Client: The target is a six-bladed beta-propeller from Desulfurobacteriaceae: MRSFLLLIFTLLAIFKADARAGEIEGNWKFPSDIAVSNGKLYVVDGLNNRIAVYDLYGDHLTDIKSDSPFGIFVHDGVLYVVSQKGKLTIMDETGNVEESLNLRGRPIDVVKLGGKLFITNGKRQTIDIYDLSGNLIKSIGGKGTAPGNFVGVFLESSSKDTLFVVDSVNARIQEFDKNGSFIRSFGKFGIEEGNLFRPKGVAYCGNGKLVVSDAITGSVQLFNIYGGFEDVIAEGLHYPTAVACYKGEVFVLEPLKNRVLTFKVQGVK

The starting binder is a nanobody: QLQLVESGGGLVQAGGSMRLSCAASRNFIPEFWGWHRQAPGKQRELVAKIEYGVPLYADSVKGRFTISRDNTKNTVYLQMNSLKVEDTAVYYCAAVQPGSYRLYWGQGTQVTVSS

Computed backbone of the complex, before any changes:
Amino acid sequence: MRSFLLLIFTLLAIFKADARAGEIEGNWKFPSDIAVSNGKLYVVDGLNNRIAVYDLYGDHLTDIKSDSPFGIFVHDGVLYVVSQKGKLTIMDETGNVEESLNLRGRPIDVVKLGGKLFITNGKRQTIDIYDLSGNLIKSIGGKGTAPGNFVGVFLESSSKDTLFVVDSVNARIQEFDKNGSFIRSFGKFGIEEGNLFRPKGVAYCGNGKLVVSDAITGSVQLFNIYGGFEDVIAEGLHYPTAVACYKGEVFVLEPLKNRVLTFKVQGVK
Amino acid sequence: QLQLVESGGGLVQAGGSMRLSCAASRNFIPEFWGWHRQAPGKQRELVAKIEYGVPLYADSVKGRFTISRDNTKNTVYLQMNSLKVEDTAVYYCAAVQPGSYRLYWGQGTQVTVSS
């Protein structure tokens, strides 16, 4: 499918400029997540029991020891790291552990929103909402195809007001408010532009922009916050998963190629 | 080498039914199975996917087509009911290998729906 699309655009290729800005490589084992904050790229290299840290020029700065990390959220120099073994570790940028909390199920990703921790749970197919002391406030979702339910709940991102969650097998992104109430979902099942087949990563990139990766079509696409398709950022990627935005660039993890690609994208922050 | 082999295609009258099968040449538990089709002069389009027992369908076939799998036979099926002339196409099965996420295609089977 994409090879025919590329052939069609060969005559007009000069107008679809390569937006690829760079590449950061590492010696990782199937990394699961990334975050970009304060000029640093954090790569969750859980099978090596570390978070590998790079500057945005690709230089390896340090490794933060962490027991089997899977998902990461970084805000104001604080790292929130979940393990599928049922732990949340809160640490500073140097890896000093400030708190360790027990989580139920099989945590996949974490976002801090509205003073609460939103944890996707692969075992229960839920979003588990904890206070900052580690008390479970409530659990939303459950296995299913209905709105607010999940099959293959995965990575998440947030604006200042709402949460966006990958619902991978259902081929959609679901949005929830700070209280865990379902707002909407988007994603028409398909492999054409604007459609989702097996999304794995989502990032809110400011200015009402969402970036979604699809691990099987090999695409990274730009949507507005209401799910309207806007552009194709990248195609032909090999199993793209986690995505992040930083200062006009989109970062895309390719875990099977041990690299993070970067793309300059108009309108993202 | 892993091969996906479709069967069950042929000629059918509009309004009729047909069942396609696709079997892997060896034991193979894919990440998911899919069916695609390509009509003359058109791009290949997605018809259906089944993953973890969850079927998803293109709008053009919802309510008429059913994807299923037999876990013991490494086989995926496409039951096509209420066939229309516009369903005429070469139908391809697809499967994604776990781990590498390599995509495998069958060689295709012709489905022709006559009015």

Consultant: Every structure and binding effect discussed here is a computational prediction, not a measurement.

Client: Numbering sequentially along each chain, what do you anticipate from L56→N + S100→T in the binder?

Consultant: A large predicted decline. Binder L56, in CDR2, rests against target N170 and F189, while S100 in CDR3 only grazes target H238. The variant has no reliable bound pose. Putting a polar amide beside an aromatic ring may be costly, but the two mutations cannot be separated here.

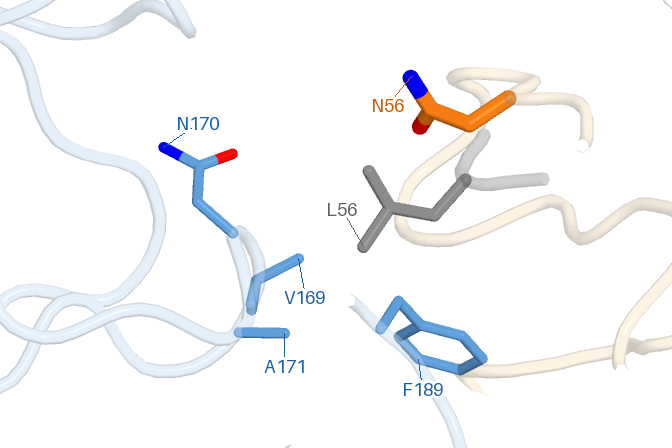
Binder L56→N is shown with target V169, N170, A171 and F189, with the old side chain gray, the new one orange and target residues blue. Only one of the repeated predictions is pictured each time, with dashes for its possible hydrogen bonds; a bond that most other predictions lack is treated as absent in the text.

Client: Is the Y52→D variant predicted to bind more tightly or more loosely than the baseline?

Consultant: Much more tightly, by prediction, and it becomes the baseline. The CDR2 tyrosine lies against target V169, whereas the aspartate just brushes target V151, and binder V54 gains contact with target T145. Those contacts hardly explain so large a gain, though a negative charge may suit the nearby target K143.

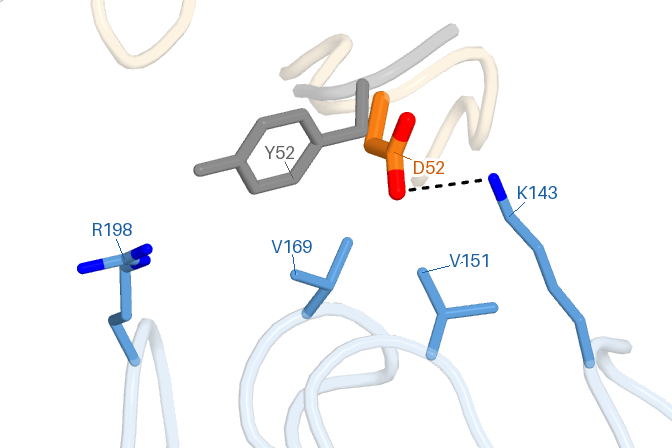
Binder Y52→D is shown with target K143, V151, V169 and R198.

Client: Claim: L56→N + Y101→L and the baseline are expected to bind about equally. True or false?

Consultant: False; predicted binding is far worse. Binder Y101 in CDR3 hydrogen-bonds to target Y239 and leans on both it and target L256. Leucine cannot make that bond, and the variant finds no dependable placement. Both variants carrying L56→N fare badly, which casts suspicion on that mutation without isolating it.

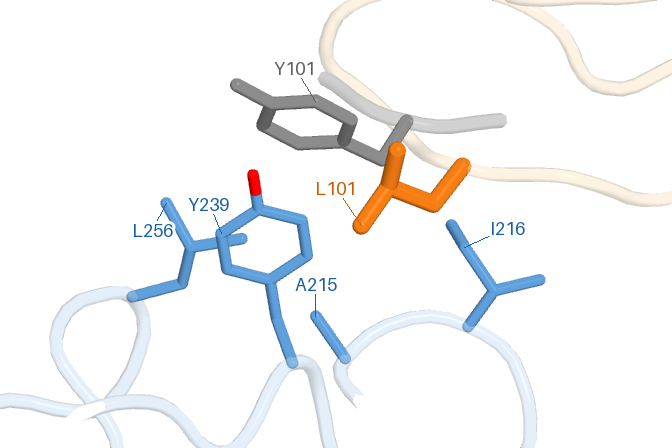
Binder Y101→L is shown with target A215, I216, Y239 and L256.

Client: True or false: F32→L + Y101→L weakens predicted binding.

Consultant: True, it is computed to be weaker. Binder F32 in CDR1 spans target F197, R198 and I216, but leucine reaches only F197. Binder L101 still meets target Y239, without the hydrogen bond or the contact with target L256. New contacts, from binder E31 to target R198 and binder K49 to the backbone of target V169, apparently do not compensate.

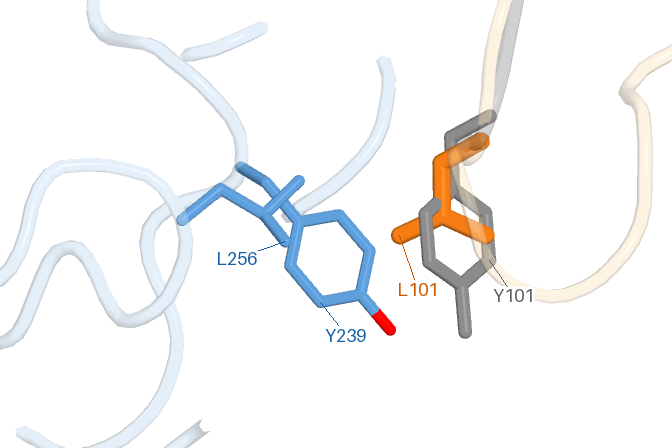
Binder Y101→L is shown with target Y239 and L256.

Client: Describe the predicted consequence of K49→L + E51→V.

Consultant: Decline, and a steep one, with no trustworthy pose. In CDR2, binder K49 lies along target F189 and F197 and hydrogen-bonds to the latter's backbone. Binder E51 touches target V169 and forms a salt bridge with target R198. Hydrocarbon side chains can supply neither polar interaction, a plausible reason for the loss.

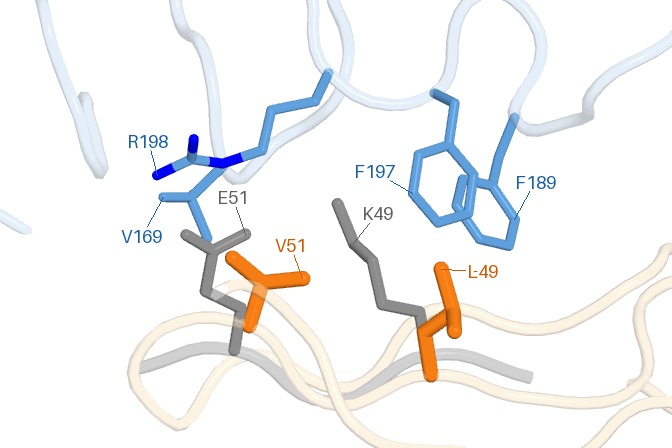
Binder K49→L + E51→V is overlaid on the earlier design's pose, with target V169, F189, F197 and R198.

Client: Suppose someone swaps in F32→L + Y101→G. Is that an upgrade?

Consultant: No, a large predicted downgrade. Binder L32 again reaches only target F197, and G101 scarcely meets target Y239. Binder V54 loses target T145, although binder V96 gains target I216 and binder K49 bonds to the backbone of target V169. Only position 101 distinguishes this from the milder F32→L + Y101→L, suggesting that a side chain against target Y239 matters, or that glycine loosens the loop.

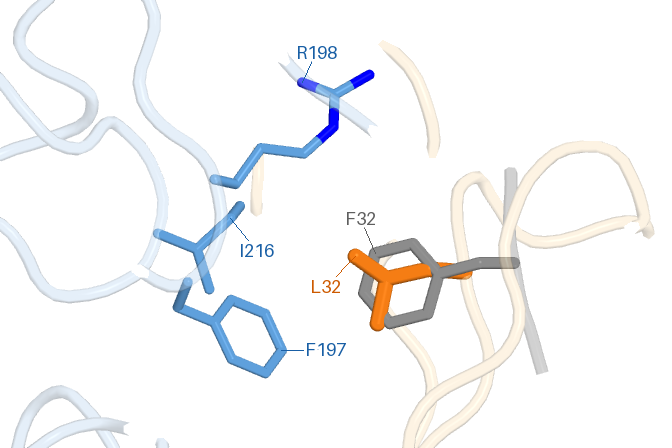
Binder F32→L is shown with target F197, R198 and I216.

Client: What outcome do you anticipate from A58→V + L103→Q?

Consultant: A predicted improvement, so both mutations join the baseline. Binder A58 in CDR2 only skims target F189, while the larger valine settles against the ring. In CDR3, binder L103 has no lasting target contact, and glutamine just reaches target I216. Binder K49 also ends up near the like-charged target R198. Better hydrophobic packing may explain the gain, but neither mutation appears alone.

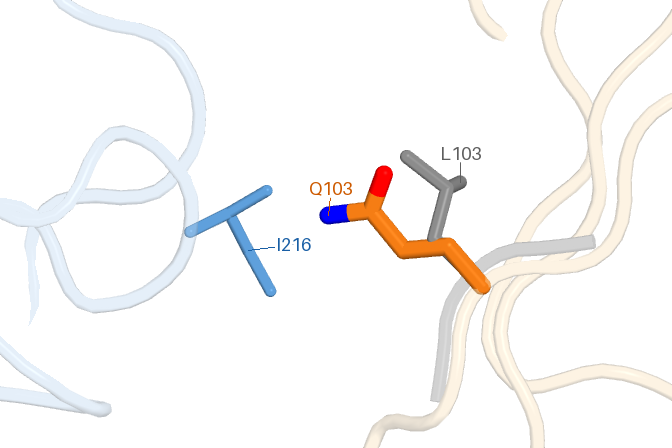
Binder L103→Q is shown with target I216.

Client: Does E51→V + L56→F make modelled binding tighter or looser than the baseline's?

Consultant: Far looser in the prediction, which yields no convincing complex. Valine cannot keep binder E51's salt bridge to target R198, and phenylalanine may crowd the spot where binder L56 meets target N170 and F189. Either could be responsible.

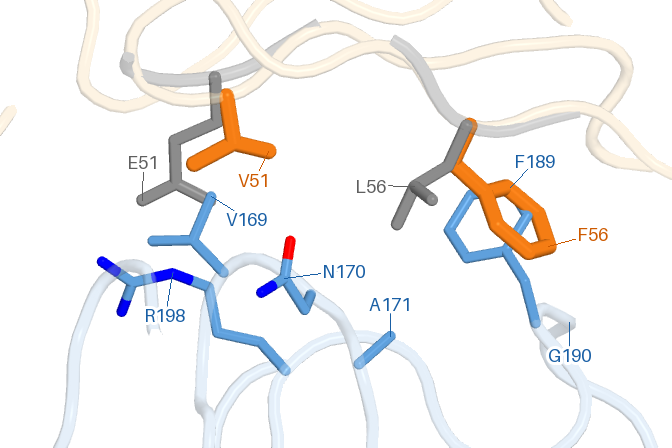
Binder E51→V + L56→F is overlaid on the earlier design's pose, with target residues including V169, N170, F189 and R198.

Client: Claim: F32→N leaves predicted binding about the same. True or false?

Consultant: False; it is predicted to be far worse, with no reliable pose. In the baseline, binder F32 sits against target F197 and I216. This lone mutation suggests that a small polar amide is a poor partner for that hydrophobic patch.

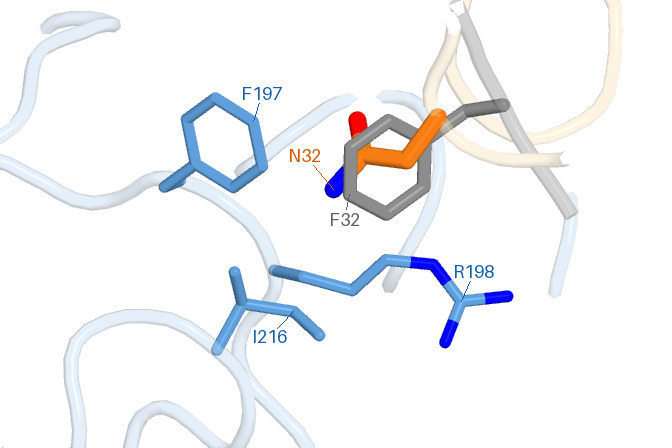
Binder F32→N is overlaid on the earlier design's pose, with target F197, R198 and I216.

Client: True or false: V54→I + L56→W is expected to make a weaker binder.

Consultant: True, much weaker by prediction, and its placement is uncertain. Binder V54 in CDR2 nestles among target T145, V151 and V169, with binder L56 against target N170 and F189. Both mutations stay hydrophobic but add bulk, so this stretch may have little room to spare.

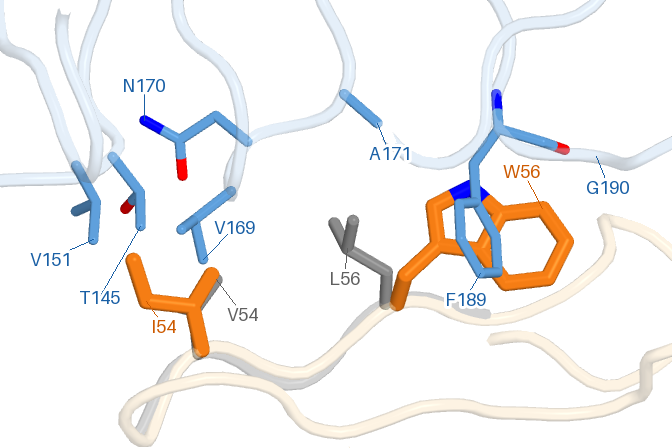
Binder V54→I + L56→W is overlaid on the earlier design's pose, with target residues including T145, V151, V169, N170 and F189.

Client: What is the predicted effect of E31→L + Y57→F?

Consultant: Improvement, and both are carried forward. Binder position 31 in CDR1 trades a salt bridge with target R198 for packing against it, which arginine's long side chain allows. Binder position 57 in CDR2 only grazes target F189 with either ring, and binder L56 loses target N170. The lost bridge may be dispensable because binder E51 also pairs with that arginine, but which mutation helps is unresolved.

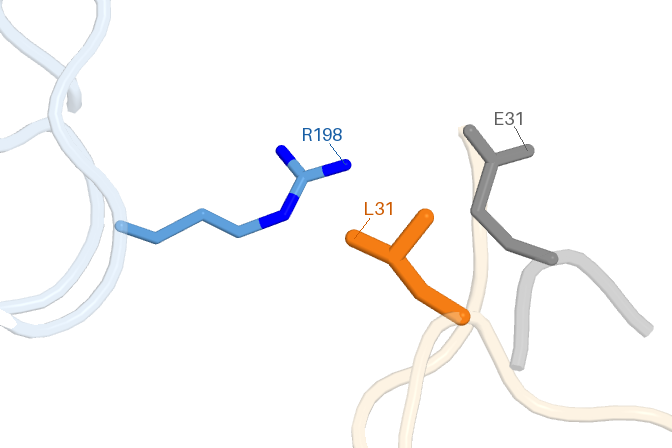
Binder E31→L is shown with target R198.

Client: Suppose F32→L goes in alone. Is that an upgrade?

Consultant: No, the prediction is more of a wash, and the baseline keeps F32. Leucine holds target F197 but gives up R198 and I216. Other contacts may compensate: binder V96 picks up target I216, binder L56 regains target N170, and binder K49 bonds to the backbone of target V169. This points to position 101 in the earlier losses involving F32→L, although the baseline now differs.

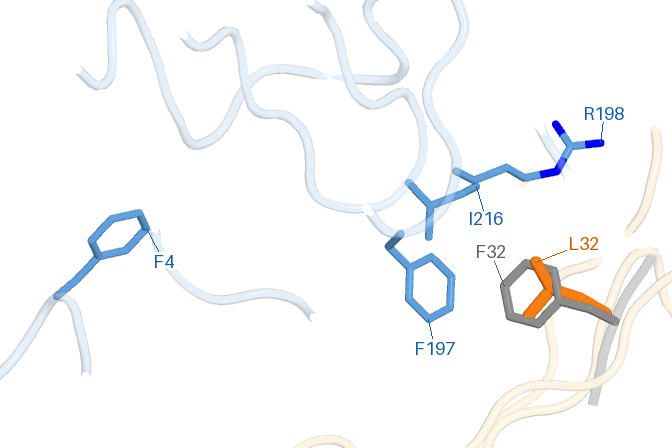
Binder F32→L is shown with target F4, F197, R198 and I216.

Client: What do you anticipate for L31→W + D52→L?

Consultant: A sharp predicted decline, without a credible bound arrangement. In this baseline, binder D52 forms a salt bridge with target K143 and rests on target V151. Leucine removes that charge, while tryptophan may be too large where binder L31 meets target R198.

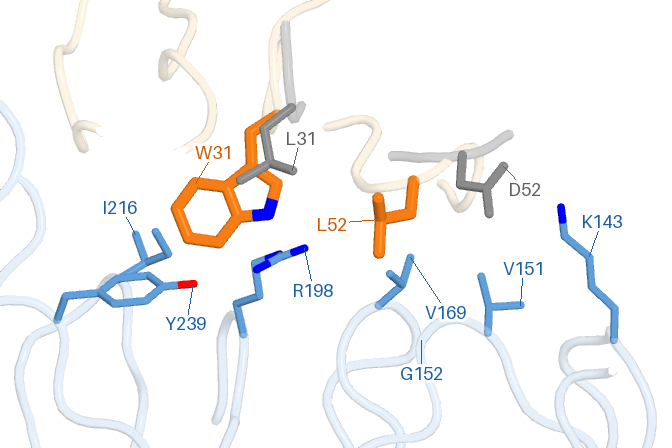
Binder L31→W + D52→L is overlaid on the earlier design's pose, with target residues including K143, V151 and R198.

Client: Is K49→L + L56→T expected to bind more tightly or more loosely than the baseline?

Consultant: Much more loosely, the prediction says, with no settled pose. Leucine removes binder K49's positive charge near target R198, but also its hydrogen bond to the backbone of target F197. Threonine offers target F189 less hydrophobic surface than binder L56 does. Any relief from repulsion seems to be outweighed.

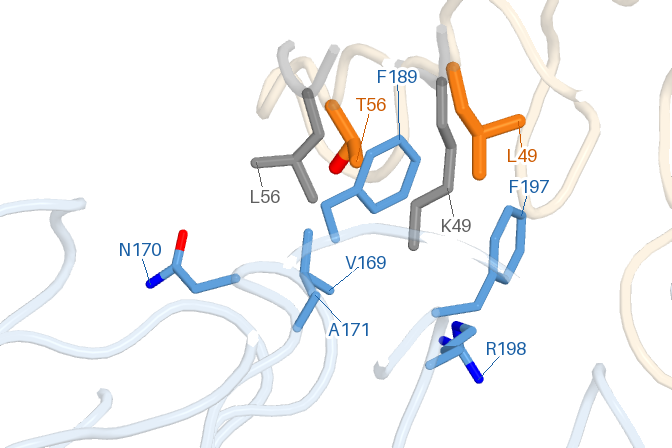
Binder K49→L + L56→T is overlaid on the earlier design's pose, with target residues including F189, F197 and R198.

Client: Claim: L56→I and the baseline have about equal computed binding. True or false?

Consultant: False; the variant is predicted to bind worse. Isoleucine still contacts target F189, but binder V54 loses target T145 and V169. Branching closer to the backbone may shift CDR2, so shape appears to matter even when size and hydrophobicity are preserved.

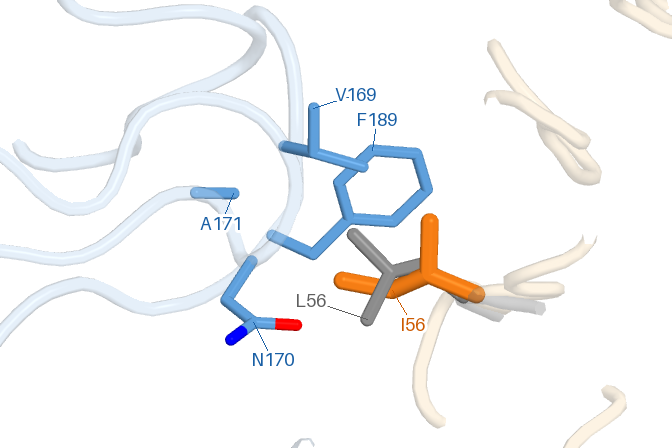
Binder L56→I is shown with target V169, N170, A171 and F189.

Client: True or false: L31→D + D52→W weakens predicted binding.

Consultant: True, it is computed to be far weaker. Binder D31 makes no lasting contact where leucine meets target R198. Binder W52 spreads over target V151, G152 and V169 but forfeits the salt bridge to target K143, while binder L56 regains target N170. The extra packing apparently cannot replace what the pair removes.

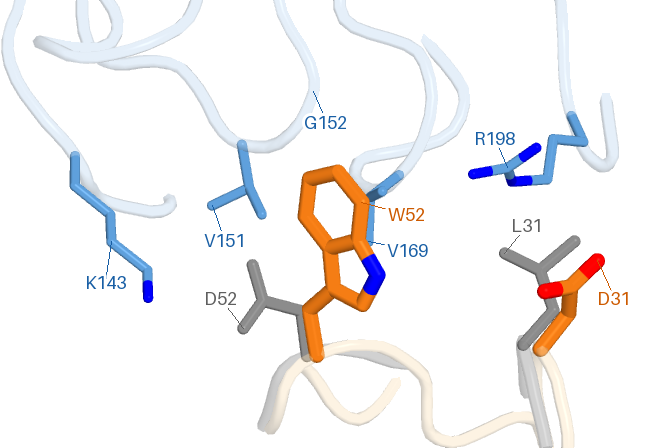
Binder L31→D + D52→W is shown with target K143, V151, G152, V169 and R198.

Client: Which design comes out best overall?

Consultant: The one carrying E31→L + Y52→D + Y57→F + A58→V + L103→Q, which has a confidently modelled interface and is predicted to bind far better than the start: QLQLVESGGGLVQAGGSMRLSCAASRNFIPLFWGWHRQAPGKQRELVAKIEDGVPLFVDSVKGRFTISRDNTKNTVYLQMNSLKVEDTAVYYCAAVQPGSYRQYWGQGTQVTVSS

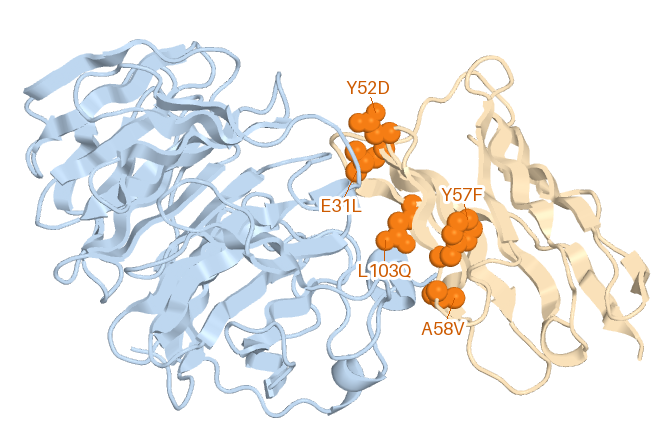
The final complex shows the target in pale blue and the binder in pale orange, with side chains that differ from the start as orange spheres.

Client: What does this target want from a binder?

Consultant: The predictions favor closely fitted hydrophobic side chains: binder L56 and V58 on target F189, binder V54 among target T145, V151 and V169, and phenylalanine or leucine at binder position 32 on target F197. Binder L31 against target R198 also belongs to the best design, though, like V58, it arrives with another mutation.

They also favor specific polar partners: binder D52 for target K143, binder E51 for target R198, binder K49 for the backbone of target F197, and binder Y101 for target Y239. In the framework, binder L46 covers target F189, G190, I191 and F197, and binder D59 pairs with target K188, but no variant tests either.

The predictions disfavor asparagine at binder position 32 and even isoleucine at 56. Less certainly, since the evidence comes from paired mutations, they argue against polar or aromatic residues at 56, smaller ones at 101, tryptophan or aspartate at 31, and hydrophobic replacements for the charges at 49, 51 and 52.